Student: The target is a DUF3221 domain-containing protein from Chloroflexota: MNNFKIRFFSNFFFITTLLVMYSSFACYSENATKEMKQVSGYVVDVESLSLKQLKSFELIDQNDSKFIFIVQGDLGKFSPSHMREHMLLGESVIVIYRIENGINIVESVNDLD

The starting minibinder is: MSLEELRRRFAQAAAGDPGMQRWAERQLERYEAETTEPELERLAFRLRRPRRWRRAYRRSQQA

Predicted starting complex, target first:
């Protein structure tokens, strides 16, 4: 009889300890939120790494401010040739980006109708 | 339309502007390296109008 009560308390303590550890992990995860910025304008230079991978591009907004964007990932339909096509045709784009150590890192690009 | 015809058109349109001529040749060279042959033929048709390239060149020089 007494052994069952001791086991029961041990199980509750273990479950309670796991819940506390889980809550700590959840709080830690919330600190990873990133701030995104947006700009639109005309592409004025394109650099590529391959047929499918952009390296960087430059954009001028409506205030004639120049932005240099670094690409780290896949931008879907915005391959180097597609981006150069936008530049040569004078087609505006919208860029969603973040700033890391003073560098503009691209998150996404979209057409501006 | 062929890429060679496109080059000929832009050489004529950029006559008297060596900066634009060099810039346009560079864009065509980079585009060749960035595309496949069927895409090059489609692009040459879309890009056949020198006025759009002149505007793009001017934007590239403003910065």
């Amino acid at each position: 009889m007494n052994n069952f009560k001791i086991r029961f308390f041990s199980n509750f303590f273990f479950i309670t300890t796991l819940l506390v550890m889980y809550s700590s992990f959840a709080c830690y995860s919330e600190n990873a939120t990133k701030e995104m910025k947006q700009v639109s304008g005309y592409v004025v230079d394109v650099e590529s790494l391959s047929l499918k991978q952009l390296k960087s591009f430059e954009l001028i907004d409506q205030n004639d401010s120049k932005f240099i964007f670094i690409v780290q990932g896949d931008l879907g339909k915005f391959s180097p040739s597609h981006m150069r096509e936008h530049m040569l045709l004078g087609e505006s784009v919208i860029v969603i980006y973040r700033i890391e150590n003073g560098i503009n890192i691209v998150e996404s690009v979209n057409d501006l109708d | 339309m062929s890429l060679e015809e496109l080059r000929r058109r832009f050489a004529q349109a950029a006559a008297g502007d060596p900066g634009m001529q060099r810039w346009a040749e560079r864009q065509l060279e980079r585009y060749e390296a960035e595309t496949t042959e069927p895409e090059l033929e489609r692009l040459a048709f879309r890009l056949r109008r020198p006025r759009r390239w002149r505007r793009a060149y001017r934007r590239s020089q403003q910065a």

Tutor: All structures and outcomes here are computed predictions, not assay results.

Student: After Gln27Leu in the binder, does binding go down?

Tutor: Yes, predicted binding falls sharply. Gln27, in the binder's second helix, hydrogen-bonds to target Arg84 and lies against Met87 and Leu88. Leucine cannot make that bond, which may be why the mutant has no reliable placement.

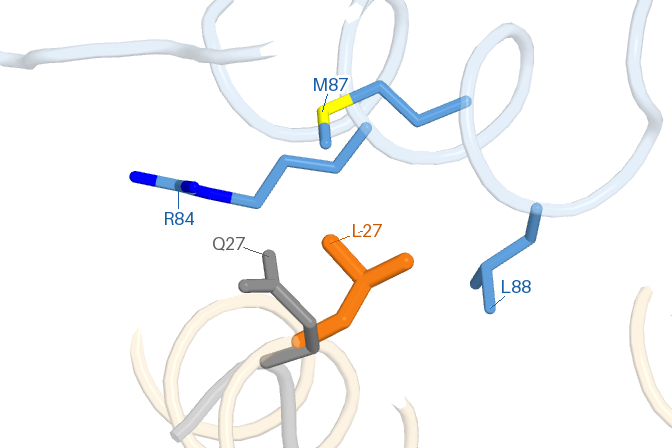
Gln27Leu beside target Arg84, Met87 and Leu88, with the old side chain gray, the new one orange and target residues blue. The close-ups each come from a single predicted structure, whose polar contacts are dashed; only those that persist from model to model count as bonds in the text.

Student: Should I worry that Trp53Val might wreck binding?

Tutor: Yes, it is predicted to be far worse than the start. Trp53, in the fourth helix, rests on target Leu88, while valine makes no lasting contact. Losing a large ring probably leaves a gap, at the interface or within the binder.

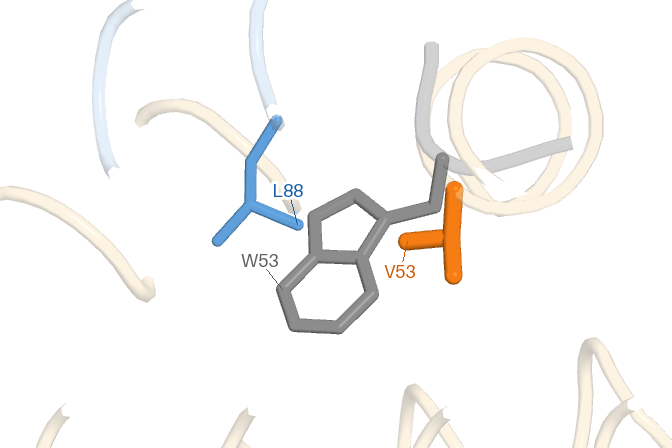
Trp53Val beside target Leu88.

Student: Is binding enhanced by Gln27Glu+Glu34Gln+Leu47Ile+Arg52Ser?

Tutor: No, it is predicted to be greatly diminished, with no dependable pose. Glu34, in the second helix, had a salt bridge to target Arg84, which neutral glutamine cannot form. Leu47 and Arg52, in the third and fourth helices, both touched target Leu89. No single substitution can be blamed.

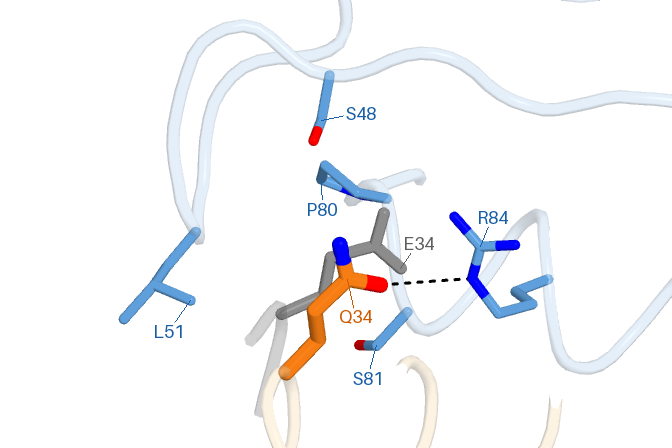
Glu34Gln among target Ser48, Leu51, Pro80, Ser81 and Arg84.

Student: Is Glu34Asp enhancing, neutral or detrimental?

Tutor: Detrimental, as modelled. Aspartate keeps the hydrogen bond to target Ser48, the bridge to Arg84 and the contacts with Pro80 and Ser81, but stops packing against Ser48. Glutamate's extra carbon seems to give a better fit.

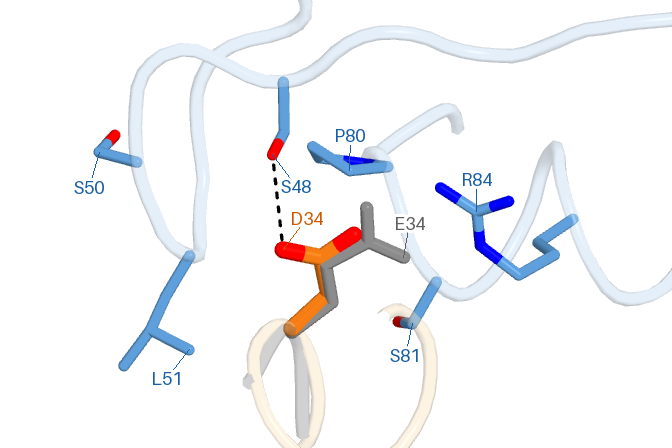
Glu34Asp near target Ser48, Pro80, Ser81 and Arg84.

Student: Does Arg30Thr+Arg42Lys+Arg59Gln+Ser60Ile improve binding?

Tutor: No, predicted binding is much worse, and the pose is uncertain. Arg30, in the second helix, paired with target Asp45 and Glu47, and Arg59, in the fourth, lay on target Tyr42. Binder Arg42 and Ser60 made little or no contact. Losing the salt bridges is a plausible cause, though untested alone.

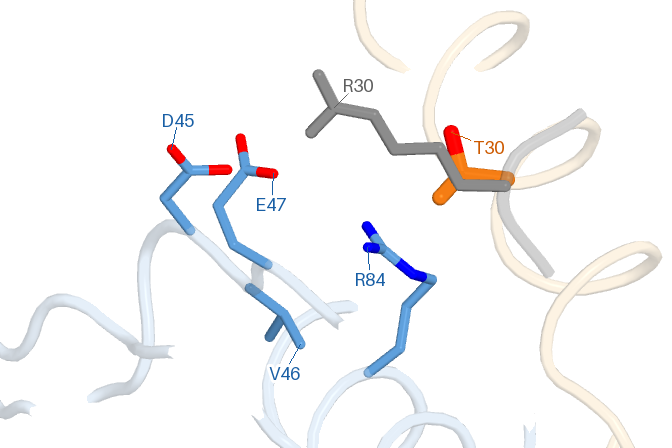
Arg30Thr beside target Asp45, Val46, Glu47 and Arg84.

Student: With Glu34Thr+Arg52Met+Trp53Phe+Arg59Ile, does binding drop?

Tutor: Yes, steeply in the prediction, and no convincing complex emerges. Threonine removes the charge facing target Arg84, while the other substitutions alter side chains that touched target Leu89, Leu88 and Tyr42. Their effects cannot be separated.

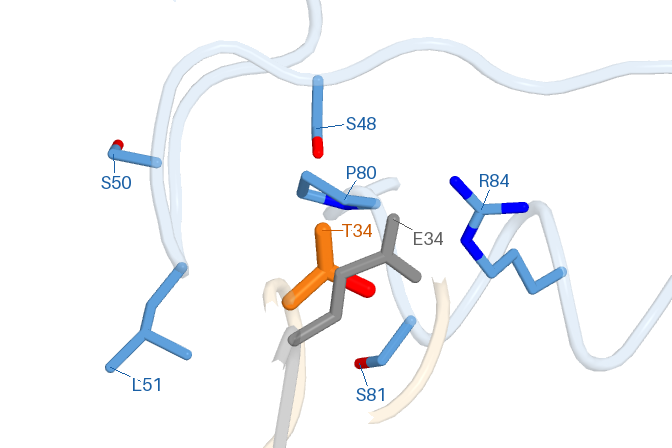
Glu34Thr near target Ser48, Pro80, Ser81 and Arg84.

Student: Is there reason to fear that Glu34Arg harms binding?

Tutor: Yes, it is expected to weaken binding severely. The binder no longer settles into a trustworthy position. A positive side chain replaces the acid that paired with target Arg84, so attraction probably turns into repulsion.

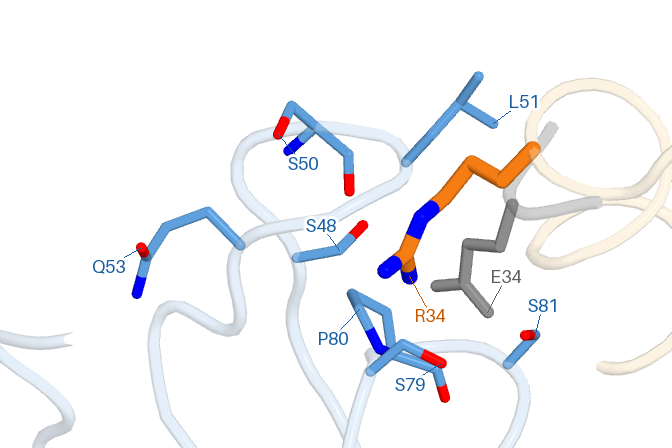
Glu34Arg, laid onto the earlier design's pose, near target Ser48, Pro80 and Ser81.

Student: Does Arg30Lys+Leu47Phe+Arg59Lys+Gln62Arg enhance binding?

Tutor: No, computed binding is much diminished. Lys30 loses the bridges to target Asp45 and Glu47 yet stays near the like-charged Arg84. Phe47 gives up leucine's contacts with target Leu88 and Leu89, and Lys59 only grazes Tyr42. Arg62, in the binder's tail, gains a bridge to target Asp64, apparently too little to compensate.

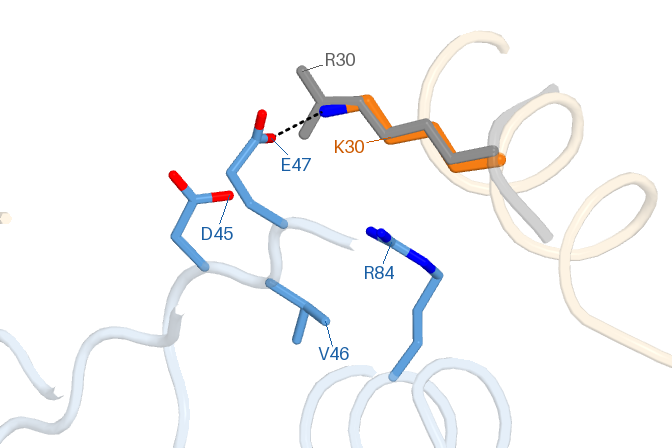
Arg30Lys beside target Asp45, Val46, Glu47 and Arg84.

Student: How would you classify Gln27Leu+Arg30Lys+Leu47Tyr+Ala63Val?

Tutor: Strongly detrimental in the prediction, with no credible pose. Gln27Leu was already damaging alone. That leaves little to learn about Lys30, the bulkier Tyr47, or valine replacing the terminal alanine that touched target Ile60 and Lys66.

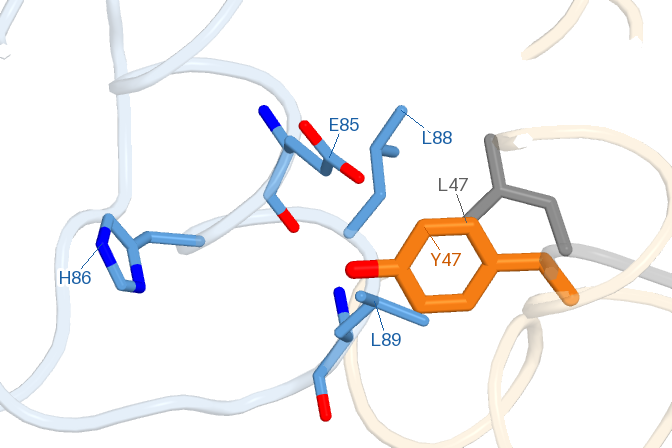
Leu47Tyr, laid onto the earlier design's pose, beside target Glu85, His86, Leu88 and Leu89.

Student: Does Trp23Asp improve binding?

Tutor: No, it makes predicted binding far worse, and placement becomes unreliable. Trp23, in the second helix, covers target Leu88. A small, charged aspartate is presumably a poor partner for that greasy side chain.

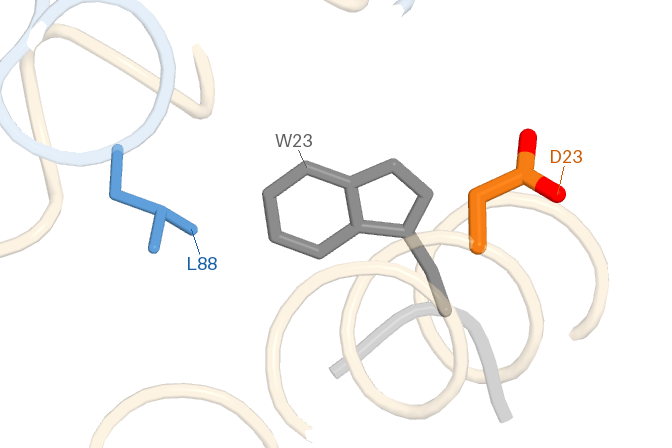
Trp23Asp beside target Leu88.

Student: Does binding go down after Gln62Asn?

Tutor: Yes, it is predicted to go down. Glutamine brushes target Asp64, whereas the shorter asparagine brushes Ile60. Such faint contacts don't explain the loss. The starting design remains the running best.

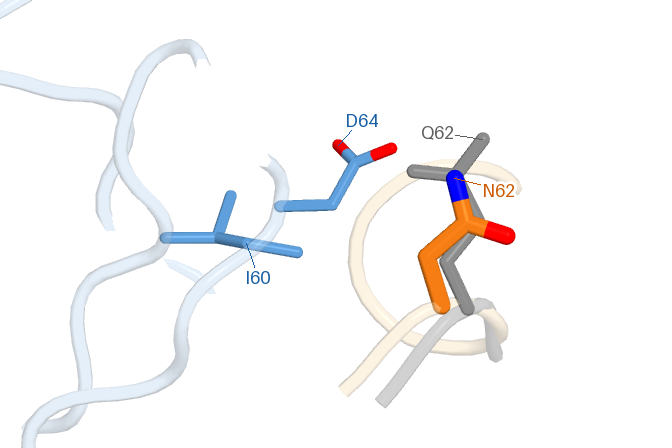
Gln62Asn beside target Ile60 and Asp64.

Student: Should I worry that Tyr31Phe might wreck binding?

Tutor: No, it is predicted to enhance it. Tyr31, in the second helix, sits against target Ser81 and Arg84. Phenylalanine keeps both contacts and adds Leu88, although binder Ala63 loses touch with target Lys66. Dropping the hydroxyl may let the ring settle better on a nonpolar surface. This mutant becomes the running best, and Phe31 carries forward.

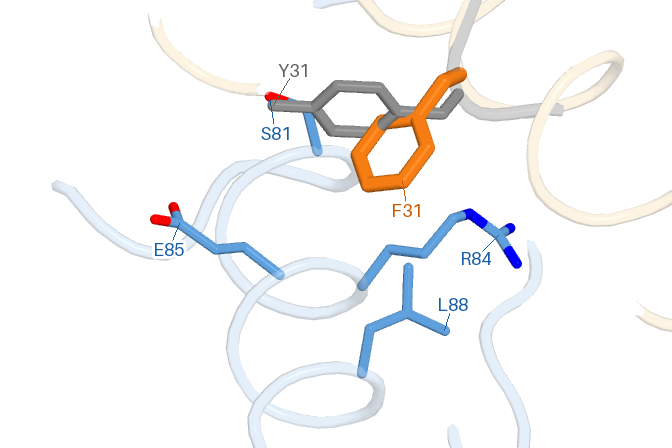
Tyr31Phe beside target Ser81, Arg84, Glu85 and Leu88.

Student: Is binding enhanced by adding Arg59Phe?

Tutor: No, predicted binding falls far below the running best. Both side chains lie against target Tyr42, so the contacts don't account for it. Arginine's charge or flexibility may matter.

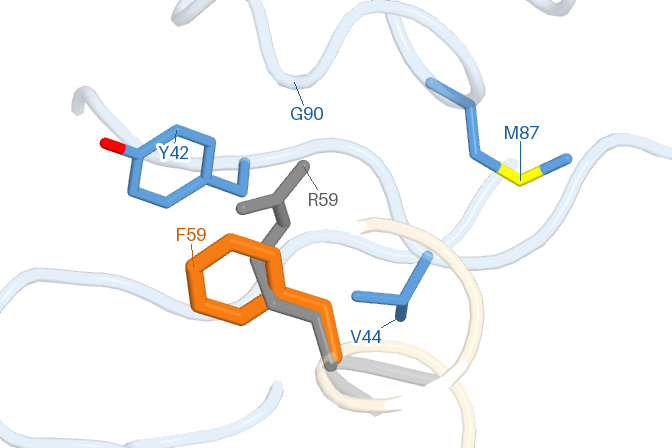
Arg59Phe near target Tyr42, Val44, Met87 and Gly90.

Student: Is Arg30Ile+Glu34Met+Arg52Thr+Ala56Val enhancing, neutral or detrimental?

Tutor: Heavily detrimental, as computed, and the pose is in doubt. Nonpolar side chains replace the charges that paired with target Glu47 and Arg84. In the fourth helix, branched residues replace Arg52 and Ala56, which touched target Leu89 and Leu88. Any of these could contribute.

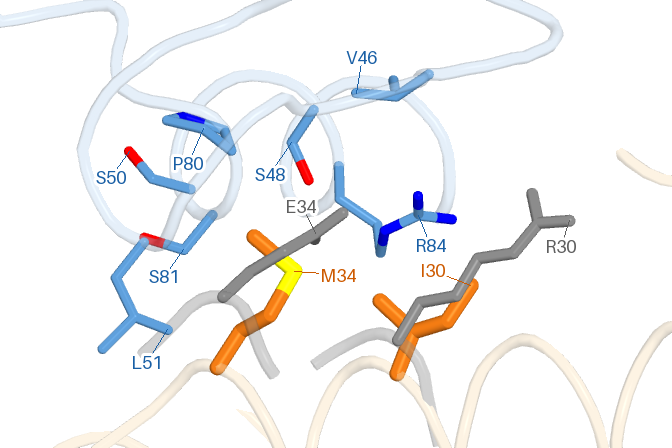
Glu34Met and Arg30Ile near target Val46, Ser48, Pro80, Ser81 and Arg84.

Student: Does Arg30Ser+Glu34Val+Glu39Gln+Ser60Asn improve binding?

Tutor: No, it is expected to be much worse. Ser30 hydrogen-bonds to target Arg84 and Asn60 to the backbone of target Val44, but the bridge to Glu47 is gone. Val34 touches only target Leu51, and Gln39, in the third helix, loses a faint contact with target Ser81. The new bonds seemingly cannot replace the lost charge pairs.

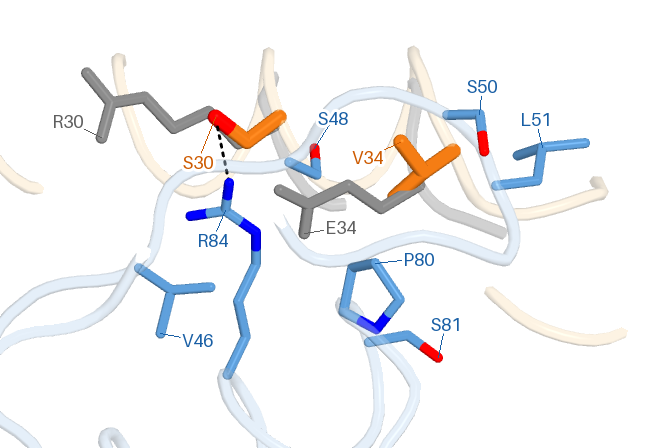
Glu34Val and Arg30Ser near target Ser48, Leu51, Ser81 and Arg84.

Student: After Phe10Tyr+Trp53Phe+Gln62Arg+Ala63Gln, does binding go down?

Tutor: No, predicted binding goes up instead, making this the running best. Arg62 forms a salt bridge with target Asp64, which glutamine only skimmed. Phe53 keeps a ring but has just a light touch on target Leu88. Positions 10, in the first helix, and 63 make no stable target contact before or after. Elsewhere, Trp23 gains target Met87 and Leu47 gains target Glu85. The bridge may help, but no substitution is isolated, and both Arg62 and Phe53 also appeared in losing mutants.

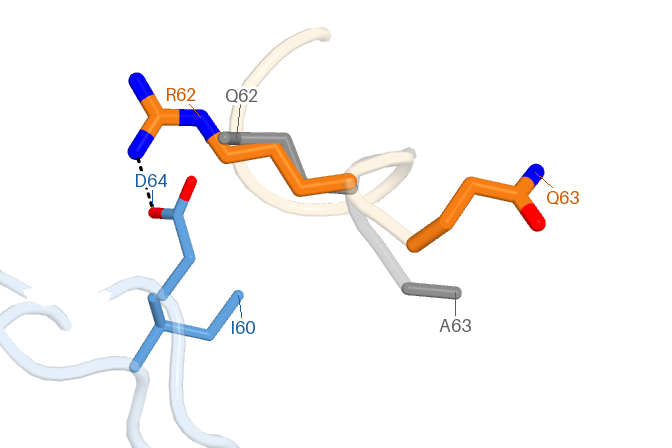
Gln62Arg and Ala63Gln beside target Ile60 and Asp64.

Student: Which design is best overall?

Tutor: The one carrying Phe10Tyr+Tyr31Phe+Trp53Phe+Gln62Arg+Ala63Gln, which has a confidently modelled interface and is predicted to bind far better than the start: MSLEELRRRYAQAAAGDPGMQRWAERQLERFEAETTEPELERLAFRLRRPRRFRRAYRRSQRQ

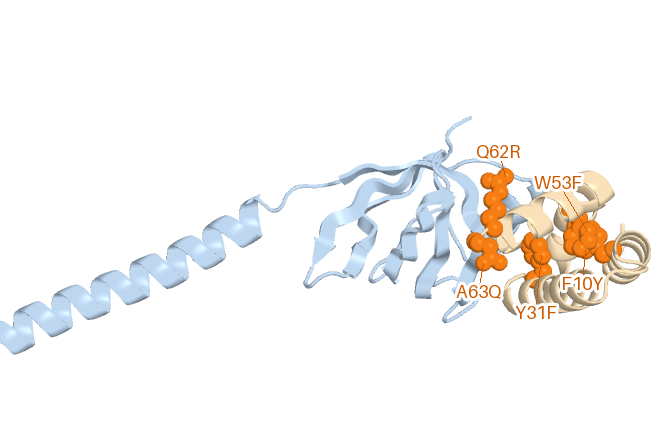
The final complex, with the target pale blue, the binder pale orange and side chains that differ from the start as orange spheres.

Student: What does this target want from a binder?

Tutor: The predictions favor nonpolar cover for the target's helical patch around Leu88, supplied by binder Trp23, Phe31, Leu47 and Ala56, with Arg52 against target Leu89. Position 53 seems to accept an aromatic ring, but not valine.

Target Arg84 is best served by a hydrogen bond from binder Gln27 and a salt bridge from Glu34, which also bonds to target Ser48. Binder arginines 30, 46 and 62 pair with target Glu47, Glu85 and Asp64, though their individual worth is untested. Binder Arg59 lies on target Tyr42 and, in the final design, hydrogen-bonds to the backbone of target Met87.

The predictions disfavor aspartate at binder position 23, leucine at 27, a shorter acid or reversed charge at 34, phenylalanine at 59 and asparagine at 62. Every mutant that replaced Arg30 or Leu47 also fared badly, though always with other substitutions present.